The target was an extradiol dioxygenase from Bacteroidota: MATNIPKQYNRIMPYLILKDARDFLRFMERVFDAQEQLIVPGENGGIMHGELRIGDDTVIMFAEASDQFTVMNAGLYIHVEDADTTYEKALQAGAKTVPGQEPSDKDYGRTCGVKDPFGNTWWITAVSQ

The starting binder was an antibody Fv: VH: QVQLQESGPGLVKPSETLSLTCTVSGFSKPRYLDHWVRQAPGKGLEWLGVIFNEEVKFYNTPFTSRLTISVDTSKNQFSLKLSSVTAADTAVYYCARTEGSAAKHWGQGTLVTVSS VL: EIVLTQSPDFQSVTPKEKVTITCRASQSVDDYLHWYQQKPDQSPKLLIKHANKLESGIPSRFSGSGSGTDFTLTINSLEAEDAATYYCQQTYSPPFTFGQGTKLEIK

The two are predicted to dock like this:
Amino acid sequence: MATNIPKQYNRIMPYLILKDARDFLRFMERVFDAQEQLIVPGENGGIMHGELRIGDDTVIMFAEASDQFTVMNAGLYIHVEDADTTYEKALQAGAKTVPGQEPSDKDYGRTCGVKDPFGNTWWITAVSQ
Amino acid sequence: QVQLQESGPGLVKPSETLSLTCTVSGFSKPRYLDHWVRQAPGKGLEWLGVIFNEEVKFYNTPFTSRLTISVDTSKNQFSLKLSSVTAADTAVYYCARTEGSAAKHWGQGTLVTVSS
Amino acid sequence: EIVLTQSPDFQSVTPKEKVTITCRASQSVDDYLHWYQQKPDQSPKLLIKHANKLESGIPSRFSGSGSGTDFTLTINSLEAEDAATYYCQQTYSPPFTFGQGTKLEIK
Repeated sequence: MATNIPKQYNRIMPYLILKDARDFLRFMERVFDAQEQLIVPGENGGIMHGELRIGDDTVIMFAEASDQFTVMNAGLYIHVEDADTTYEKALQAGAKTVPGQEPSDKDYGRTCGVKDPFGNTWWITAVSQ
Repeated sequence: QVQLQESGPGLVKPSETLSLTCTVSGFSKPRYLDHWVRQAPGKGLEWLGVIFNEEVKFYNTPFTSRLTISVDTSKNQFSLKLSSVTAADTAVYYCARTEGSAAKHWGQGTLVTVSS
Repeated sequence: EIVLTQSPDFQSVTPKEKVTITCRASQSVDDYLHWYQQKPDQSPKLLIKHANKLESGIPSRFSGSGSGTDFTLTINSLEAEDAATYYCQQTYSPPFTFGQGTKLEIK
């Protein structure tokens, strides 16, 4: 017995509501190798509903903030191949280090924390192969 | 695998309504955008409109008063109605479906001639 | 409305030559610019999405570049089967307009 989940989706998917949602998609593409899955346009070049995919098993949904739907950001934990490389990409794309959370070795892997320009906090971890 | 096919009358009289249906098969994603595009003989591509659902649609400016795009997800179909047609509406009509932002899947196109 | 202007409208080319087609947008479309190929009596076929991402199954002699307002489609070492009309399209903001097209013929 299993829940019917569309093959393209996950059981739980973050839904973020952000200012400058098109720039968020570019940030995710540049930093985490995300791929655009769907863009439903809004008026004046906005995004009413967007979907991005990371790898073959992760979808994040997002939309442009409005008076009716105000900003909803998140704290997100993500596993990557190389935490230092991803950290540097994040900074180059406008993220800022969470104070005290530069890349360092932990028992569970090499990890760092950054805050993106959209108000989300990312904990980025690489686990040794 | 993914196939789109336009269907409907190939001949429509002036002042009447042009009506076409696009039937989609082999597509399994739950969300997508559907487009209608036309091409008058010897001319370029003209984007007509897009539908996400019955609440979210956009039409090209010259067609806002005459064009209706609808979807029937239970039949995997979407449709075009263009009212008050003239000879200027004679064209090959294409349906298309996007994944992301680009139209990946296209129908074969159907010629609709507006003539008395 | 965002107007896309392609150049040239028409070009007669010799096989194995490099061909360059441009598309200029009346305002920035970021990288939401896509290229399609249309052969006579056929439907458009997606070649390149997001300015420079080659679609699966498209020969590597096709490439794209640009962002913002100025975009280029390049065909390195043209083949006879590339005789077609090429269109750019923006999907940054509705209406999702096409360029007027560039027709390539083989000498």

The site centred on a target strand running from Glu36 to Pro41, with the following loop (Gly42 to Gly45) and nearby Met48, His49 and Glu51. It was flanked by a helix carrying Arg22 and Arg26 and a loop carrying Pro6, Gln8 and Tyr9. Binder residues are marked HC (heavy chain) or LC (light chain) and numbered sequentially along each chain, while unmarked residues belong to the target. All structures and outcomes here were computed from models of the interface, not measured.

The first design made LC Asp30Leu in CDR-L1, where the aspartate formed a salt bridge with Arg26. Predicted binding was unchanged, so the starting Fv remained the current lead. The leucine rested against Arg22, and LC Lys53 gained a salt bridge with Glu29, which together may have offset the lost charge pair.

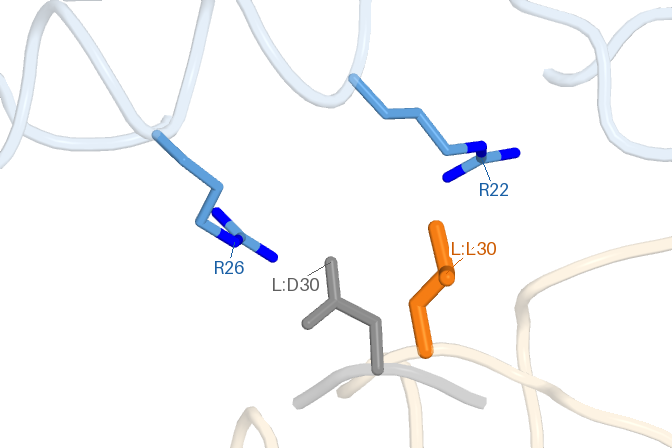
LC Asp30Leu is shown near Arg22 and Arg26, with the old side chain gray, the new one orange and target residues blue. These views use one predicted model apiece and draw its polar contacts as dashes; some don't hold up in repeat predictions, and the text doesn't count them.

LC Ser93Gly removed a CDR-L3 side chain that only grazed Gly45. The predicted effect was neutral. Glycine made no persistent contact, suggesting that the serine had contributed little.

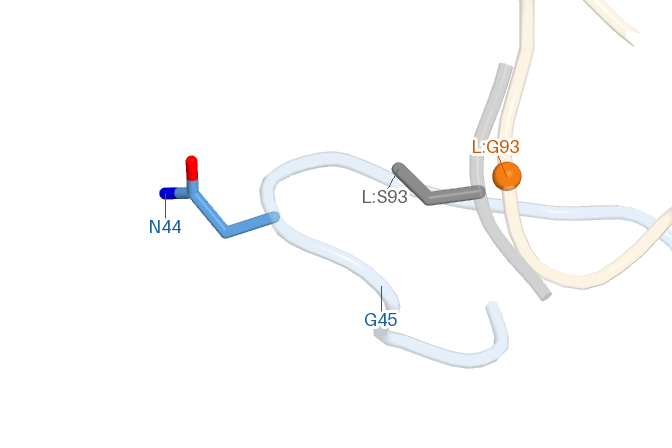
LC Ser93Gly is shown beside Asn44 and Gly45.

The next design combined HC Pro30Ile, HC Arg31Val and HC Ser101Arg. In CDR-H1, the proline lay against Pro6, Gln8 and Tyr9, while the arginine hydrogen-bonded to Tyr9 and touched Leu38. In CDR-H3, the serine bonded to Glu36 through both backbone and side chain. This design badly underperformed the current lead in silico. No reliable binding pose emerged, so there were no new contacts to interpret, and no single mutation could be blamed.

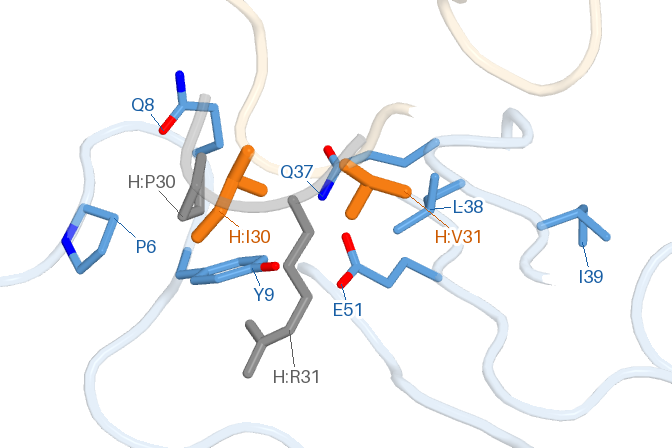
HC Arg31Val and HC Pro30Ile are overlaid on the earlier pose, near Pro6, Gln8, Tyr9 and Leu38.

HC Leu33Arg, HC Ser101Gln and LC Tyr92Leu were tried together. They replaced a leucine touching Val40, the serine bonded to Glu36, and a tyrosine that met Arg22 through packing and a backbone hydrogen bond. Predicted binding was sharply reduced. The Fv could not be placed on the target with confidence. Longer side chains at HC 33 or HC 101 may have crowded the central strand, but neither was tested alone.

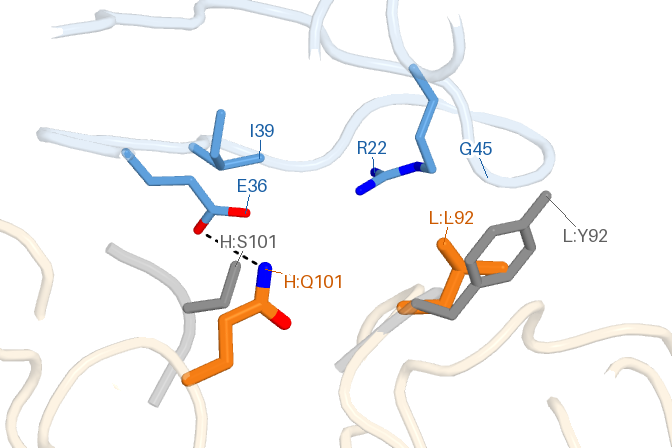
LC Tyr92Leu and HC Ser101Gln are shown with Arg22, Glu36, Ile39 and Gly45.

Another combination made HC Lys29His, HC Leu33Glu and LC Tyr92Leu, whose original residues contacted Gln8, Val40 and Arg22, respectively. It performed about as well as the current lead in silico. The histidine still touched Gln8 and the new leucine still touched Arg22, but the glutamate only brushed Leu38 and Ile39. Glu36 lost its bond to LC His50 and its backbone bond with HC Ser101. New packing, by HC Phe52 against Leu38 and Pro41 and by LC Tyr32 against Glu36, may have compensated.

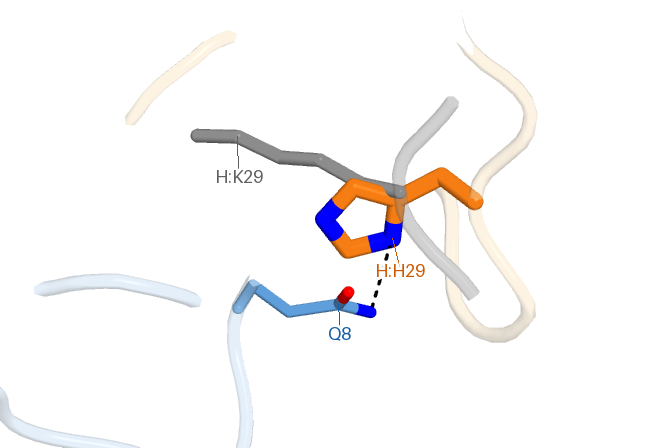
HC Lys29His is shown next to Gln8.

HC Ser28Thr, HC Lys29Gly and LC Asn52Ser came next. The serine had hydrogen-bonded to Gln8, the lysine had leaned on it, and the CDR-L2 asparagine had no lasting contact. Predicted binding stayed level. Both new HC residues merely skimmed the target, and LC Ser52 remained out of contact. HC Arg31 lost its Tyr9 bond and Leu38 contact, while HC Phe52 reached His49. These CDR-H1 contacts therefore seemed dispensable or easily replaced.

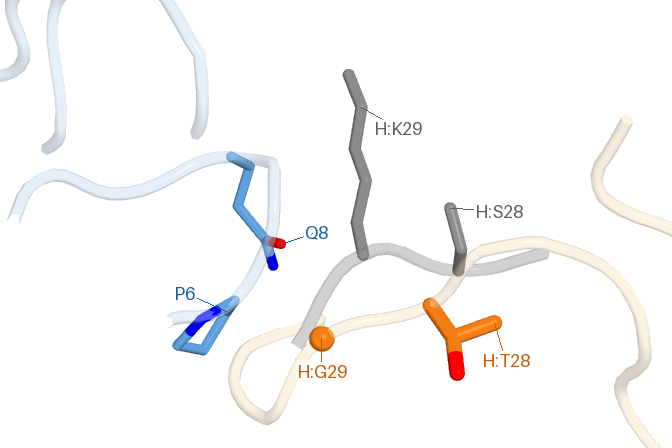
HC Ser28Thr and HC Lys29Gly are shown with Pro6 and Gln8.

HC Pro30Gln changed only the proline nestled against Pro6, Gln8 and Tyr9. The mutation was predicted to destabilize the complex. Glutamine touched Gln8 and Gln37 but gave up Pro6 and Tyr9, and losses elsewhere included the main-chain hydrogen bond between HC Gly100 and Gln37. Proline's compact, rigid ring probably both fitted this patch and held the loop in a shape that supported other contacts.

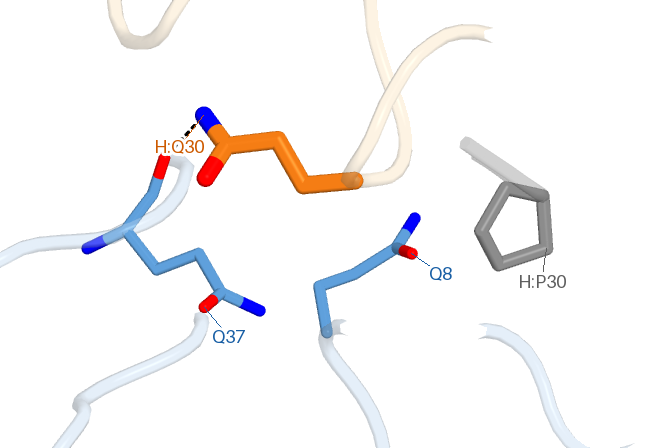
HC Pro30Gln is shown with Gln8 and Gln37, with the old binder superimposed on the new pose.

In CDR-L2, LC His50Ala removed a hydrogen bond to Glu36. The predicted effect was negative. Alanine did not reach the target, and LC Tyr32 lost its own bond to Glu36. New contacts from CDR-H3 to Ile39 and from LC Lys53 to Glu29 did not make up the difference. An interface carboxylate needs donors to replace the water it sheds, so losing these LC partners together was probably costly.

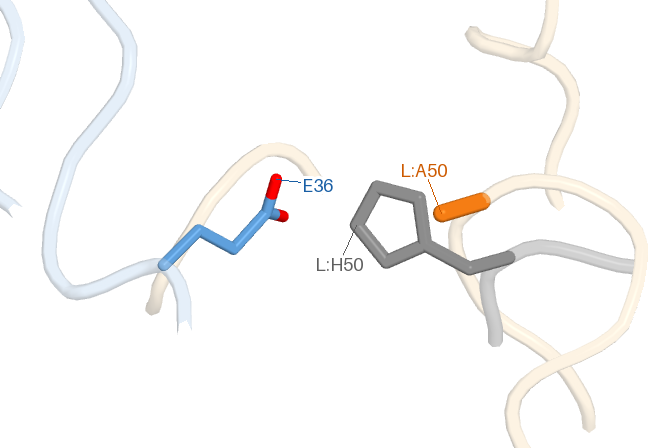
LC His50Ala is shown opposite Glu36.

HC Arg31Ile replaced the arginine that bonded to Tyr9 and lay along Tyr9 and Leu38. Predicted binding improved, and this design became the current lead. The isoleucine settled against His49, as did HC Phe52, while HC Lys29 gained contact with Tyr9 and a salt bridge to Glu51. A few contacts lapsed, including that between HC Phe58 and Pro41. The shorter hydrophobic side chain probably suited the surface near His49 and left room for the lysine to move in.

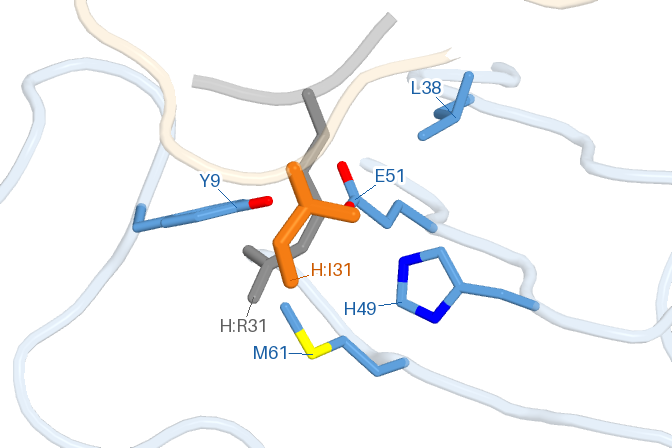
HC Arg31Ile is shown among Tyr9, Leu38, His49, Glu51 and Met61.

On that background, LC Tyr92Phe took the hydroxyl off a residue that touched Arg22 and Gly45 and made a backbone hydrogen bond to Arg22. There was no appreciable change in predicted binding, and the mutation was not kept. Phenylalanine preserved the packing, although the backbone bond was not seen, so the hydroxyl appeared unnecessary.

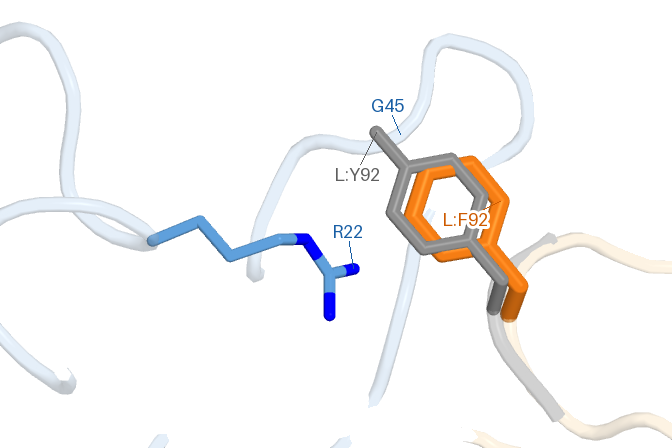
LC Tyr92Phe is shown with Arg22 and Gly45.

HC Lys29His was then tried alone. By now the lysine touched Gln8 and Tyr9, hydrogen-bonded to Tyr9 and paired with Glu51. The predicted effect was strongly negative. The model gave no dependable pose, although the same mutation had been tolerated in an earlier combination. Perhaps a stiff, mostly neutral ring could not fit where the flexible lysine now sat.

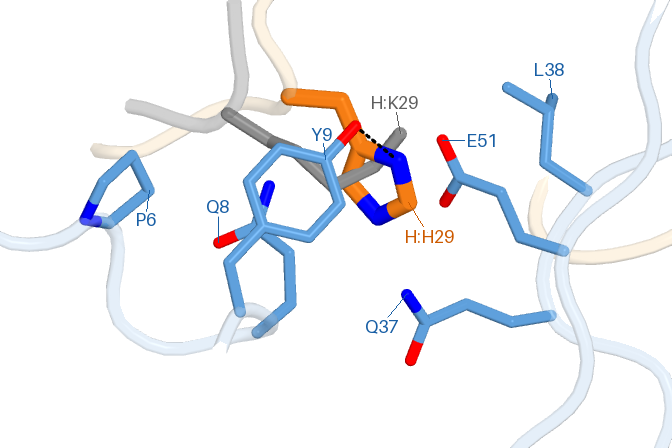
HC Lys29His is shown with nearby residues including Gln8, Tyr9 and Glu51.

The following design joined HC Ala103Val, LC Tyr92Phe and LC Ser93Ala. The CDR-H3 alanine had no regular target contact, the tyrosine sat against Arg22 and Gly45, and the serine lightly brushed the loop from Gly42 to Gly45. It outperformed the current lead in silico, and all three mutations were carried forward. The valine stayed off the target, the phenylalanine kept the packing and the new alanine remained peripheral, so the contacts did not explain the gain. LC Tyr92Phe had been neutral alone, and the other two were not isolated.

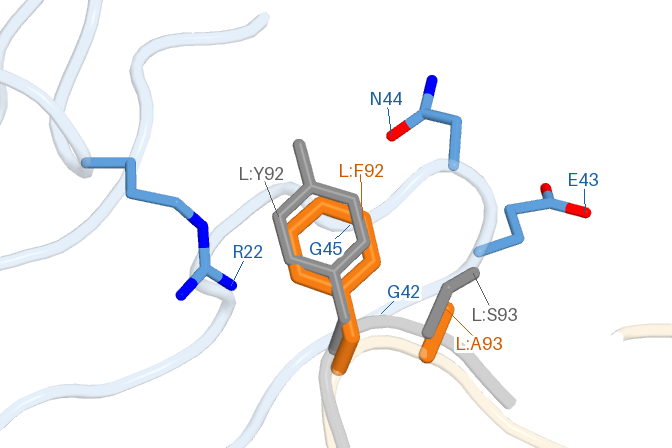
LC Tyr92Phe and LC Ser93Ala are shown with Arg22 and the loop from Gly42 to Gly45.

HC Lys29Gly deleted the side chain that lay against Gln8 and Tyr9 and formed the Glu51 salt bridge. Predicted binding was unchanged, and the lysine stayed. Glycine hardly met Pro6 and Gln8, but Gln8 gained packing from HC Phe27 and a backbone hydrogen bond with HC Ser28. The salt bridge thus looked replaceable, which suggested that histidine's problem had been shape more than lost charge.

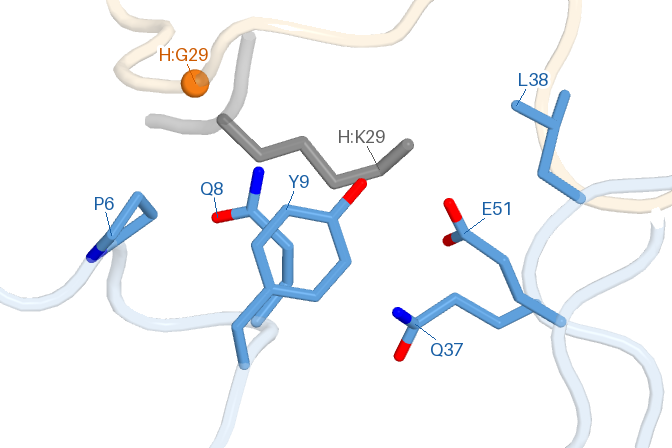
HC Lys29Gly is shown with residues including Pro6, Gln8, Tyr9 and Glu51.

In CDR-L3, LC Pro94Met replaced a proline that now touched Gly42. It was predicted to stabilize the complex and joined the current lead. Methionine extended along Pro41, Gly42 and Glu43 and formed a main-chain hydrogen bond with Gly42. Proline has no amide hydrogen to donate, so the gain plausibly came from a freed backbone donor as well as a longer nonpolar side chain.

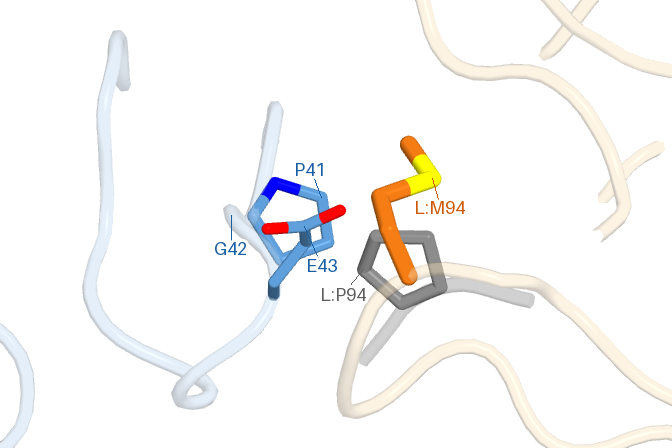
LC Pro94Met is shown alongside Pro41, Gly42 and Glu43.

LC Phe92Ile altered a residue that contacted Arg22 and Gly45 and, in this model, again had its backbone bond to Arg22. The predicted effect was neutral, so phenylalanine was retained. Isoleucine kept the bond but lost the packing, suggesting that an aromatic ring was not required here.

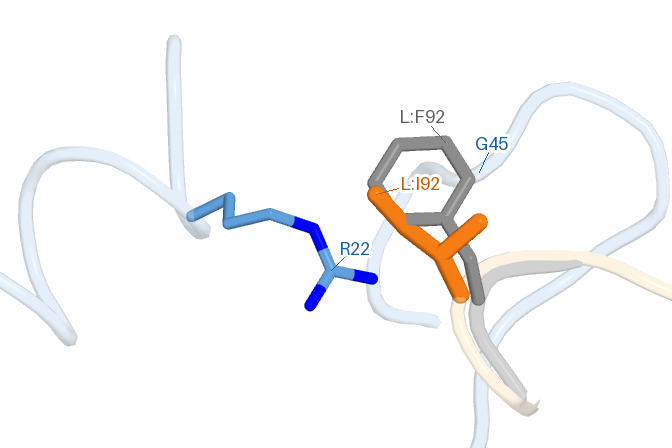
LC Phe92Ile is shown near Arg22 and Gly45.

The best design overall carried HC Arg31Ile, HC Ala103Val, LC Tyr92Phe, LC Ser93Ala and LC Pro94Met. It far outperformed the starting Fv in silico, and its interface was predicted with confidence.

Its sequence was: VH: QVQLQESGPGLVKPSETLSLTCTVSGFSKPIYLDHWVRQAPGKGLEWLGVIFNEEVKFYNTPFTSRLTISVDTSKNQFSLKLSSVTAADTAVYYCARTEGSAVKHWGQGTLVTVSS VL: EIVLTQSPDFQSVTPKEKVTITCRASQSVDDYLHWYQQKPDQSPKLLIKHANKLESGIPSRFSGSGSGTDFTLTINSLEAEDAATYYCQQTFAMPFTFGQGTKLEIK

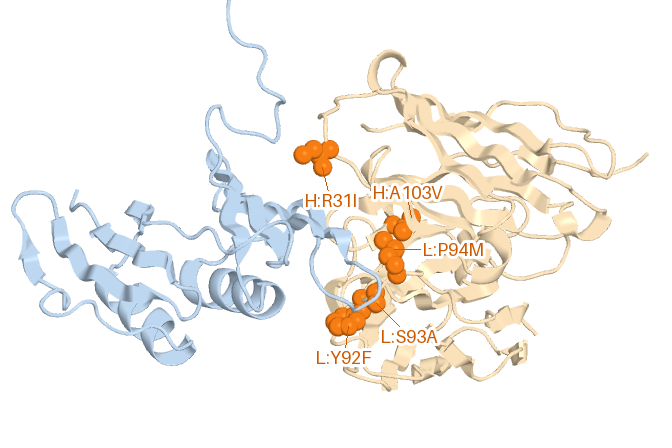
The whole final complex is shown with the target pale blue, the binder pale orange and the mutated side chains as orange spheres.

Against this target, the predictions favored a binder that paired with the central strand and covered the surfaces beside it. In the best design, HC Gly100 bonded to the backbone of Gln37 and Ile39, while HC Ser101, LC Tyr32 and LC His50 supplied donors to Glu36. HC Leu33, HC Phe52 and LC Phe96 gave Val40 and Pro41 nonpolar cover, and LC Asp30 and LC Asp31 paired with Arg26, though the former was replaceable.

The clearest predicted preferences were for proline at HC 30 against Pro6 and Tyr9, a compact hydrophobe such as isoleucine at HC 31 against His49, a hydrogen-bonding side chain at LC 50, and a long nonpolar residue with a free backbone amide at LC 94. LC 92 and LC 93 were more forgiving. The models argued against glutamine at HC 30, stripping Glu36 of its LC partners, and histidine at HC 29 once HC Ile31 was present. Both designs with a large residue at HC 101 also fared very poorly, so a small polar side chain looked safer there, although other mutations accompanied each.